The starting design is an 85-residue minibinder that lays its first strand alongside a strand of its target, a glyoxalase-like domain-containing protein. Side chains from the binder's sheet and helix cover the neighbouring surface, which is rich in aromatic rings and prolines.

Target sequence: MRSRRSGMWWGTAIEAPDPSALARFYSELLDWPIGHEEPGTAILAPAPEGPYFVFQQADGFRPPVWPPVEGEQRPMVHFDFQVGDLDEAVAEALALGATLASHQPQDNVRVLLDPAGHPFCLCYDGDDLP

Starting design: YPDNILRIRIFNRFFDEDGQLYYFIIDMDYDRDERRLYLRSLILYRGEYPTGELLMDVDLTKPTDESLRQRDEFFAFANELQALR

This is the structural model for those sequences.
Amino acid sequence: MRSRRSGMWWGTAIEAPDPSALARFYSELLDWPIGHEEPGTAILAPAPEGPYFVFQQADGFRPPVWPPVEGEQRPMVHFDFQVGDLDEAVAEALALGATLASHQPQDNVRVLLDPAGHPFCLCYDGDDLP
Amino acid sequence: YPDNILRIRIFNRFFDEDGQLYYFIIDMDYDRDERRLYLRSLILYRGEYPTGELLMDVDLTKPTDESLRQRDEFFAFANELQALR
């Protein structure tokens, strides 16, 4: 357990039907080690002093709706990752179990769904994208 | 950004006991070579981003005693609201 001062952020709890499987997806995608696993909970620890990313089992989990629709479940957590090669990053994410979202609002962004259905974005912020 | 840096923005939506939305935005860089996360900024809105009321806008690229205190307040409030879920 990190000290309160050096690891003030204990991480956002991300709900999933299988938190270990979801944590493993991000672990492989980002090359972040799993810091802790137990029934119903997994924690990614990209750095020893944190912050940490917590995945928790949610009974009756319903994936958020993307794009947001009034009256439907909205994403409670959303990640944006800036990458150097958008097509390569997308291909890697798909190979690990993500899916490409049907709605794509921008050429320099790809919205994907993780294996539990949470939307996340891969973004290219360098020179012009094709 | 340099090839060894992964720039990350995290958007978190939490509600208080009265149903008031708070929108937490965390900007950070992950250095793959050092295997360290660096917080760059913390942004808090009452209401939706970016149309709500800005409550905190903390720059952590060159931390001071004050910005570190604000960081602690930001995460304490986020933690408080997350516990209501």
């Amino acid at each position: 357990m990190r000290s309160r001062r050096s690891g003030m952020w204990w991480g956002t709890a991300i709900e999933a039907p299988d938190p270990s499987a979801l944590a493993r997806f991000y672990s492989e995608l980002l090359d972040w080690p799993i810091g802790h696993e137990e029934p119903g909970t997994a924690i990614l620890a990209p750095a020893p002093e944190g912050p940490y990313f917590v995945f928790q089992q949610a009974d009756g989990f319903r994936p958020p709706v993307w794009p947001p629709v009034e009256g439907e479940q909205r994403p409670m957590v959303h990640f944006d990752f800036q990458v150097g090669d958008l097509d390569e990053a997308v291909a890697e994410a798909l190979a690990l179990g993500a899916t490409l979202a049907s709605h794509q609002p921008q050429d320099n962004v790809r919205v994907l769904l993780d294996p539990a259905g949470h939307p996340f974005c891969l973004c290219y912020d360098g020179d012009d994208l094709p | 950004y340099p090839d060894n840096i992964l720039r990350i923005r995290i958007f978190n939506r939490f509600f208080d006991e009265d149903g008031q939305l708070y929108y937490f935005i965390i900007d950070m860089d992950y250095d793959r070579d050092e295997r360290r996360l660096y917080l760059r900024s913390l942004i808090l809105y009452r209401g939706e981003y970016p149309t709500g009321e800005l409550l905190m806008d903390v720059d952590l690229t060159k931390p001071t005693d004050e910005s570190l205190r604000q960081r602690d307040e930001f995460f304490a409030f986020a933690n408080e609201l997350q516990a209501l879920r």

Binder Arg7, Arg9, Phe11 and Arg13 pair backbone to backbone with target Gln82, Asp80, His78 and Met76, respectively. Between them, binder Ile8 and Ile10 face the target's Trp32, Phe53, Phe79 and Phe81, while the binder's helix rests near target Trp9 and Trp10.

All structures here, and all gains, losses and ties, are computed rather than measured. Each round makes one or more substitutions in the template, the best design so far.

## Round 1: Leu37Phe

What happens when an aromatic ring replaces a leucine in the binder's third strand? Predicted affinity is higher, and Leu37Phe enters the template. Leucine touches target Pro46 and Pro51, and phenylalanine extends that reach to Trp32, Ala47 and Phe53, probably filling this hydrophobic patch more completely. The pose also shifts, and binder Arg35 gains hydrogen bonds to the target backbone at Ala45 and Pro46.

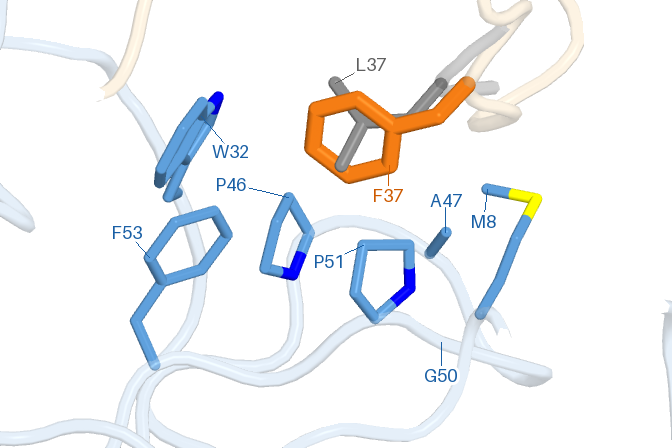
Leu37Phe, with the old side chain in gray, the new one in orange and target residues, including Trp32, Pro46, Pro51 and Phe53, in blue. Only one of the repeated predictions is pictured each time, with dashes for its possible hydrogen bonds; the text goes by what most predictions agree on, which may be fewer bonds.

## Round 2: Ile10Met

How does flexible methionine compare with branched isoleucine in the pairing strand? It is predicted to bind about as well, so the template keeps Ile10. Methionine stays against target Phe79 but loses Phe53, suggesting some latitude in how this spot is filled.

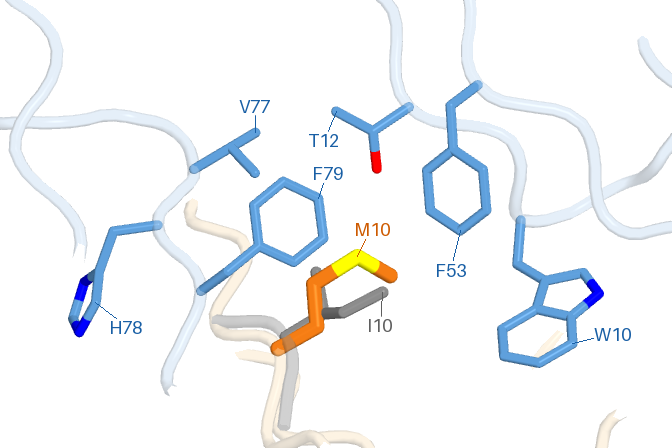
Ile10Met among target Trp10, Phe53, Val77 and Phe79.

## Round 3: Arg13Asp + Gln82Lys

What comes of a charge reversal on the binder's strand plus a lysine on its helix? Predicted affinity is essentially unchanged, and neither is kept. Asp13 turns a like-charge encounter with target Arg74 into a salt bridge, but gives up side-chain contact with target Met76. Binder position 82 moves its hydrogen bonding from the backbone of target Gly11 and Thr12 to that of Trp10. Gains and losses may cancel.

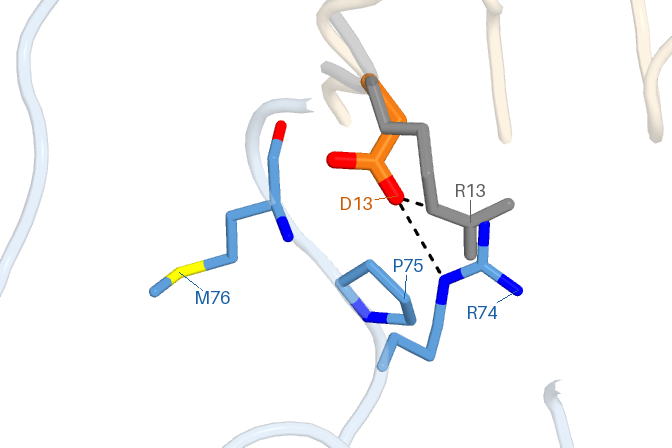
Arg13Asp beside target Arg74, Pro75 and Met76.

## Round 4: Tyr1Asn

Does it matter if the binder begins with asparagine instead of tyrosine? Tyr1Asn is predicted to strengthen binding and is carried forward. Tyrosine touches target Gln82 and hydrogen-bonds with Asp125 and Asp128, whereas asparagine finds no lasting partner. The pose shifts, but the contacts themselves do not explain the gain.

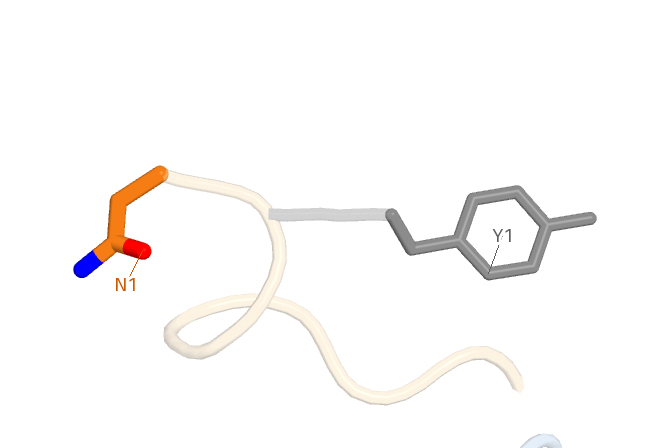
Tyr1Asn, with the old binder laid onto the new pose and no target residue near enough to draw.

## Round 5: Phe11Trp

What does a larger ring do at binder position 11? Predicted binding holds level, and Phe11 stays. Tryptophan preserves the backbone pairing and side-chain contact with target His78. It hydrogen-bonds to target Asp80 where phenylalanine simply rests against it, though that bond may only replace one to water.

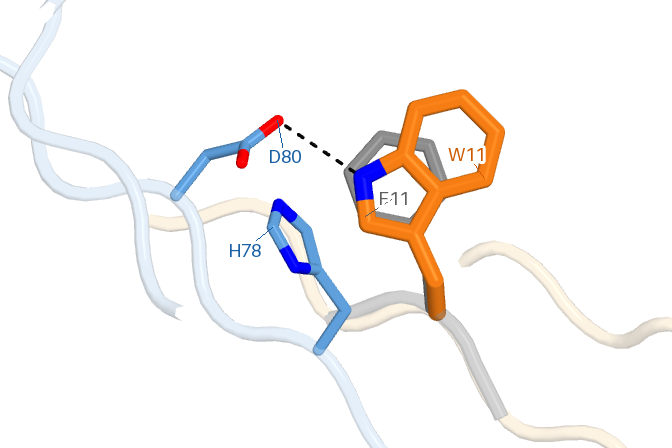
Phe11Trp next to target His78 and Asp80.

## Round 6: Glu48Asp + Gln82Phe

How does the binder fare with a shorter acid in a loop and an aromatic ring on its helix? The pair is predicted to bind much like the template and is set aside. Asp48 retains the salt bridge to target Arg74. Phe82 spreads beyond target Trp10 to Thr12 and Ala13, so broader contact need not bring higher predicted affinity.

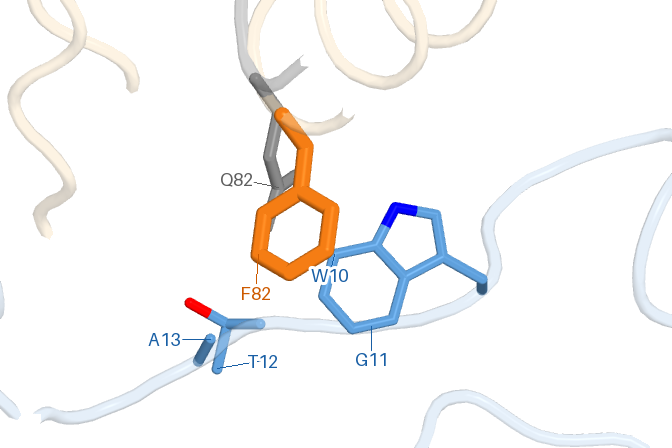
Gln82Phe alongside target Trp10, Gly11, Thr12 and Ala13.

## Round 7: Leu6Met

Does a longer hydrophobic side chain early in the first strand make a difference? Predicted affinity hardly moves, leaving Leu6 in place. Methionine keeps target Phe81 and also reaches Leu30 and Trp32. Meanwhile binder Arg32 loses its hydrogen bond to the target's Leu30 backbone, which may offset the added contact.

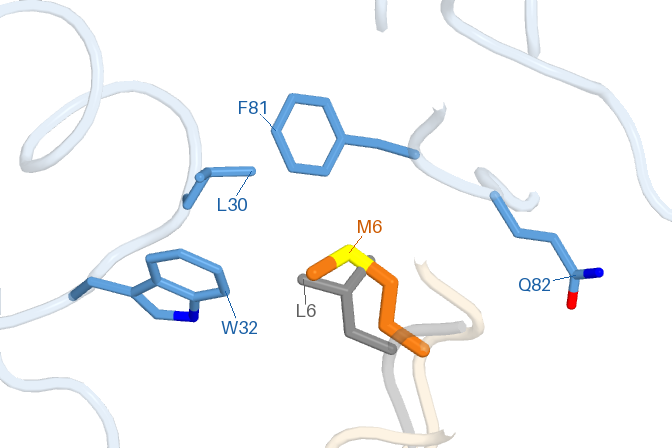
Leu6Met with target Leu30, Trp32, Phe81 and Gln82.

## Round 8: Phe75Leu + Gln82Arg

What if the binder's helix loses a ring and gains a positive charge? The predicted effect is neutral, and the template stands. Leu75 touches target Trp9, as phenylalanine does, and adds Gly7 and Met8. Arg82 lies against target Trp10 like the glutamine it replaces, with no salt bridge for its charge.

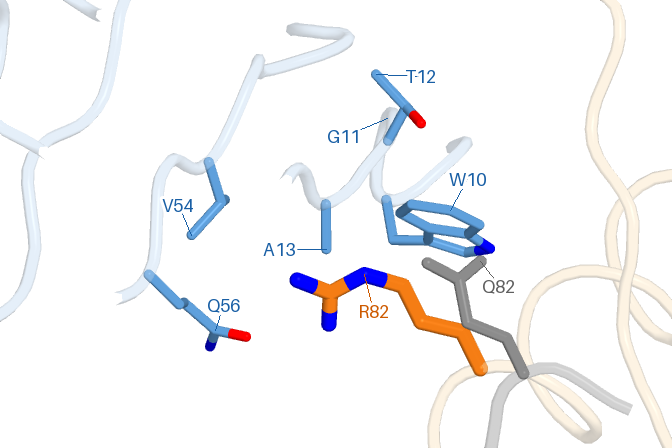
Gln82Arg near target Trp10, Thr12, Val54 and Gln56.

## Round 9: Glu48Gln

How much does the charge on binder Glu48 count? Removing it leaves predicted affinity about the same, and the substitution is not adopted. The salt bridge with target Arg74 dwindles to a glancing contact. Such ion pairs often contribute little, because both partners must shed water to form them.

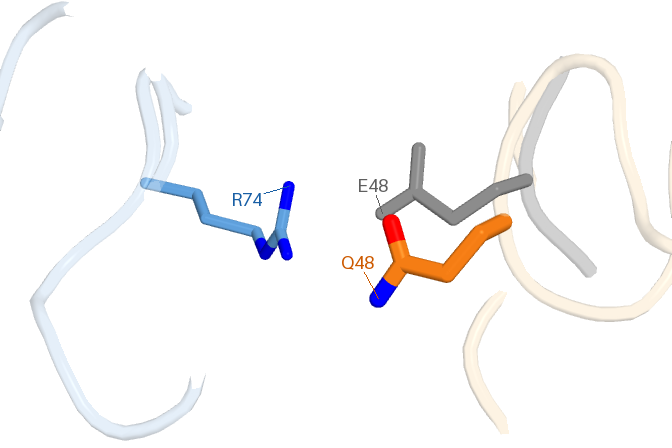
Glu48Gln and target Arg74.

## Round 10: Arg7Gln + Arg35Met

What follows when these binder arginines give way to uncharged residues? The variant is predicted to bind neither better nor worse, so both arginines remain. Gln7 preserves the contacts with target Gln82, including a backbone pairing that needs no particular side chain. Met35 loses the hydrogen bonds to the backbone of target Ala45 and Pro46 and only grazes that loop, hinting that those bonds are dispensable.

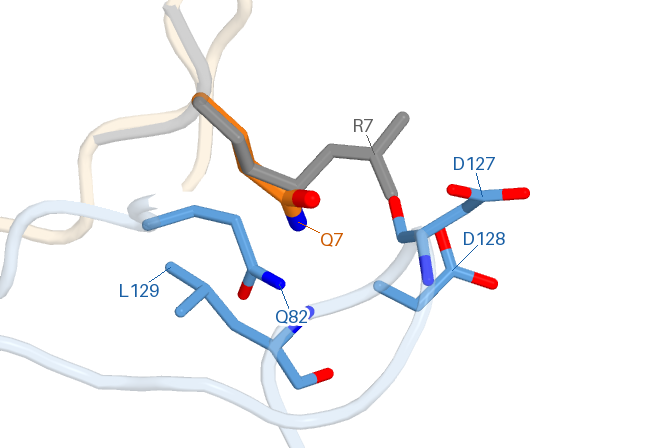
Arg7Gln with target Gln82, Asp127, Asp128 and Leu129.

## Round 11: Ile10Leu

Does the position of a branch matter at binder residue 10? Leucine ties with isoleucine in predicted affinity and is not kept. It holds on to target Phe79 and trades Phe53 for Trp10. As with methionine, a similarly sized hydrophobic group against Phe79 seems sufficient.

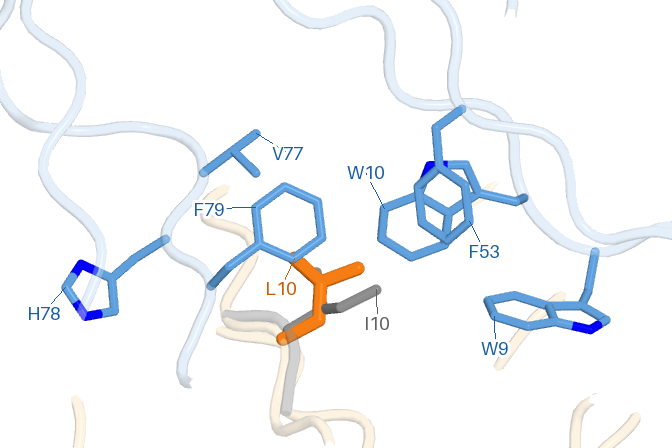
Ile10Leu among target Trp9, Trp10, Phe53 and Phe79.

## Round 12: Arg9Val + Arg35Asp

What is the effect of putting a valine and an acid in place of arginines on the binder's sheet? Predicted binding is about the same, and the template is unaltered. Val9 loses the salt bridge to target Asp80 but keeps the backbone pairing and meets target Leu129. Asp35 gives up the hydrogen bonds to target Ala45 and Pro46. Valine's liking for strands may compensate, or the lost bonds may matter little.

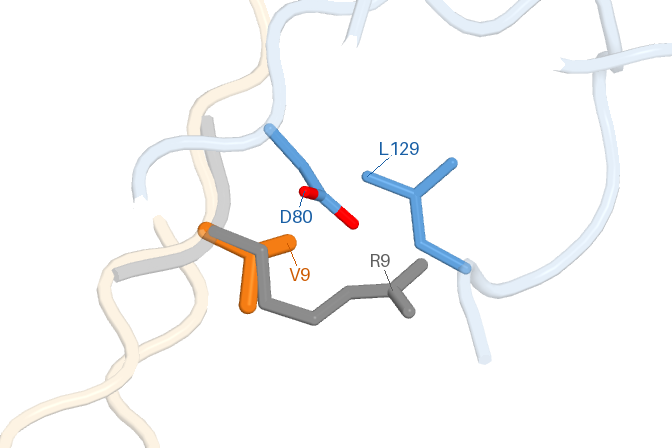
Arg9Val beside target Asp80 and Leu129.

## Round 13: Glu48Pro

How does the binder's loop respond to a rigid proline? There is no clear change in predicted affinity, so Glu48 stays. Proline makes no persistent contact with the target, which again suggests that the salt bridge to target Arg74 is optional.

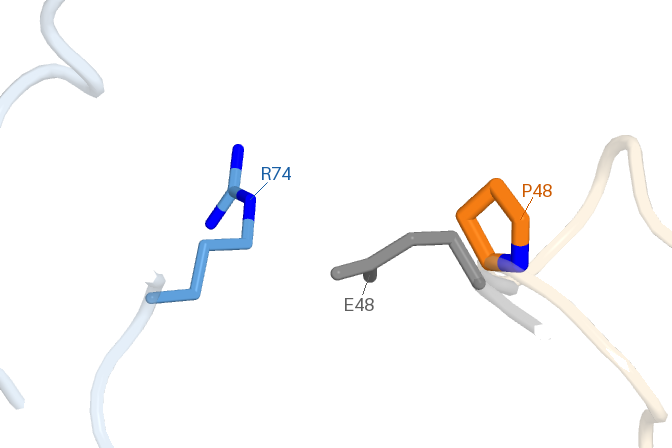
Glu48Pro and target Arg74.

## Round 14: Phe11His + Ala78His

What do histidines on both the binder's strand and its helix bring? This design is predicted to bind better and becomes the template. His11 keeps the backbone pairing and adds side-chain hydrogen bonds to target His78 and Asp80, which phenylalanine cannot make. The binder's new His78 only brushes target Trp10 and Gly11, where alanine has no regular contact.

Binder Ile26, Met28 and Phe75 also switch from target Trp9 to Trp10. A polar ring plausibly suits the polar neighbours of binder position 11, but neither substitution is tested alone, so the credit belongs to the pair.

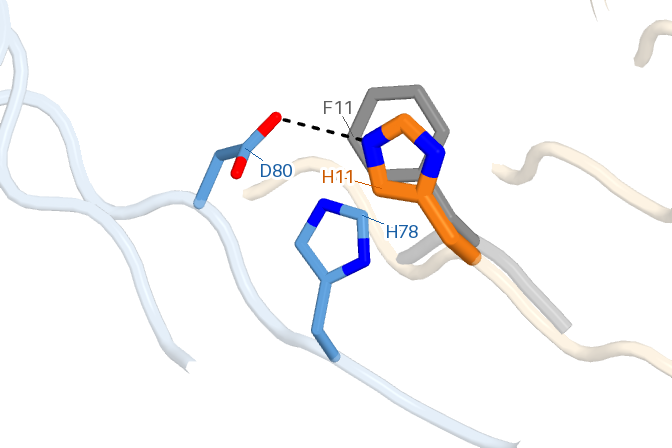
Phe11His next to target His78 and Asp80.

## Round 15: His11Lys

How does lysine compare with the new histidine on the strand? Predicted affinity is similar, and His11 is retained. Lysine loses the side-chain hydrogen bond to target His78, but forms a salt bridge with target Asp80 and reaches the backbone of Pro130. Either polar arrangement appears to serve.

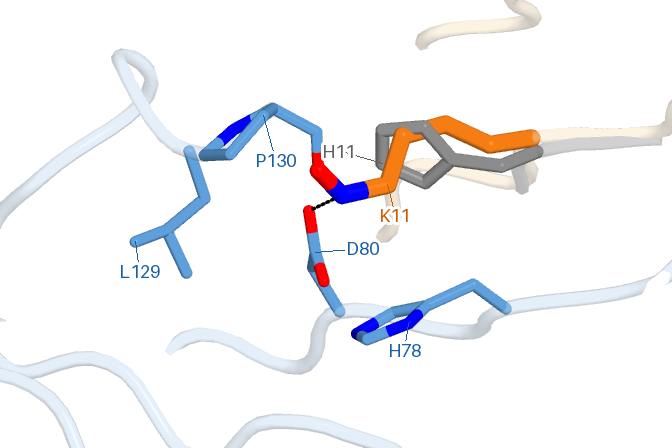
His11Lys with target His78, Asp80, Leu129 and Pro130.

## Round 16: Pro63Trp

Does a bulky tryptophan in a binder loop change anything? It makes no appreciable difference to predicted binding and is dropped. Neither residue stays in touch with the target, so the large ring probably has nothing to bury itself against there.

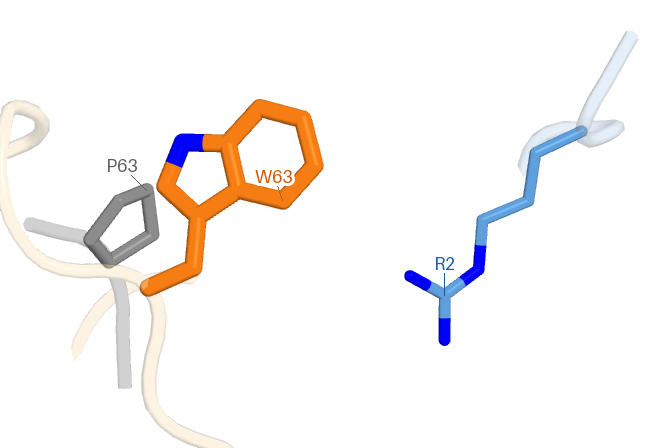
Pro63Trp and target Arg2.

## Round 17: Phe14Leu

What about a smaller side chain late in the binder's first strand? Predicted affinity stays level, and the template keeps Phe14. The ring only skims target Met76 and leucine has no settled contact, so there seems to be little at stake here.

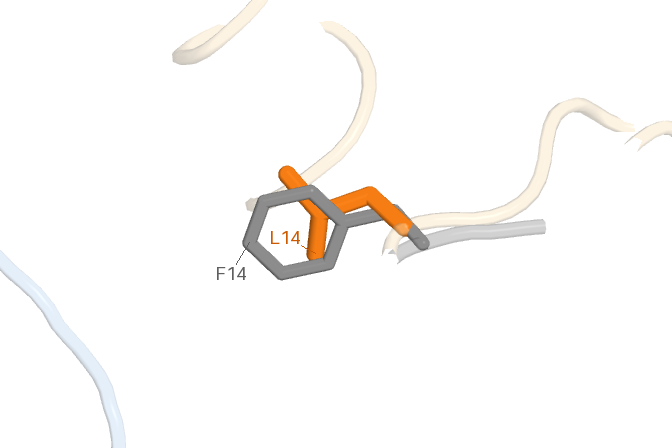
Phe14Leu, with no target residue close enough to draw.

## Round 18: Gln82Ile

What happens when the binder's helix carries isoleucine in place of this glutamine? Gln82Ile is predicted to weaken binding and is rejected. In this template, glutamine hydrogen-bonds to the backbone of target Gly11 and Ala13 while resting against Thr12 and Ala13. Isoleucine keeps only the Thr12 contact.

The lost bonds may explain the drop, as may isoleucine's poorer fit in helices. Polarity is not a universal requirement, though: phenylalanine, like lysine and arginine, is tolerated here in paired substitutions on earlier templates.

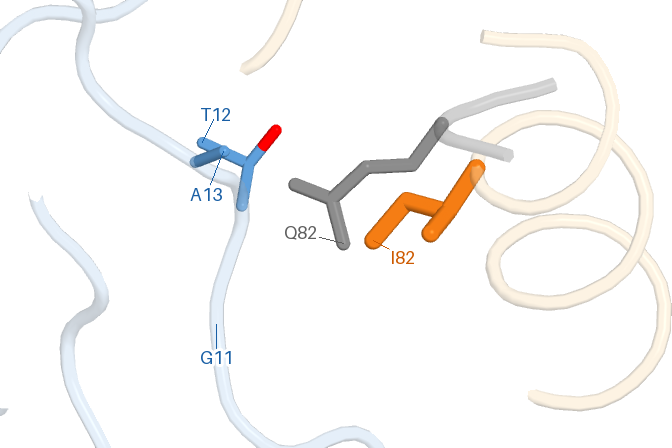
Gln82Ile beside target Gly11, Thr12 and Ala13.

## The resulting design

The best design overall is the one from round 14, carrying Tyr1Asn + Phe11His + Leu37Phe + Ala78His. Its predicted affinity is far higher than that of the start, and its interface is modelled with confidence.

Final design: NPDNILRIRIHNRFFDEDGQLYYFIIDMDYDRDERRFYLRSLILYRGEYPTGELLMDVDLTKPTDESLRQRDEFFAFHNELQALR

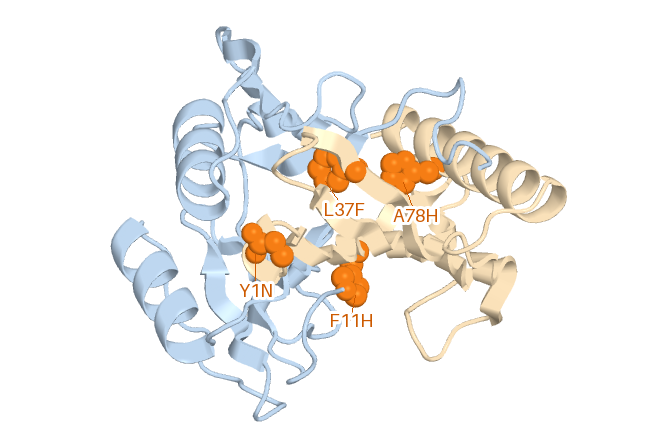
The whole final complex, with the target in pale blue, the binder in pale orange and side chains that differ from the start as orange spheres.

## What this target wants

The predictions favor a binder strand whose positions 7, 9, 11 and 13 pair with the target backbone from Gln82 to Met76. Hydrophobic side chains at binder positions 6, 8 and 10 cover target Phe79, Phe81 and Trp32, with some freedom of shape at 6 and 10. At binder position 37, phenylalanine is preferred to leucine for spanning target Trp32, Pro46, Pro51 and Phe53.

They also favor histidine or lysine at binder position 11, facing target His78 and Asp80, in combination with histidine at binder position 78. Binder Ile26, Met28 and Phe75 provide a hydrophobic seat for target Trp10, and binder Gln82 bonds to the nearby target backbone.

The choices to avoid in the binder are isoleucine at 82 and tyrosine rather than asparagine at 1. Salt bridges to target Arg74 and extra bulk away from the interface offer little predicted benefit.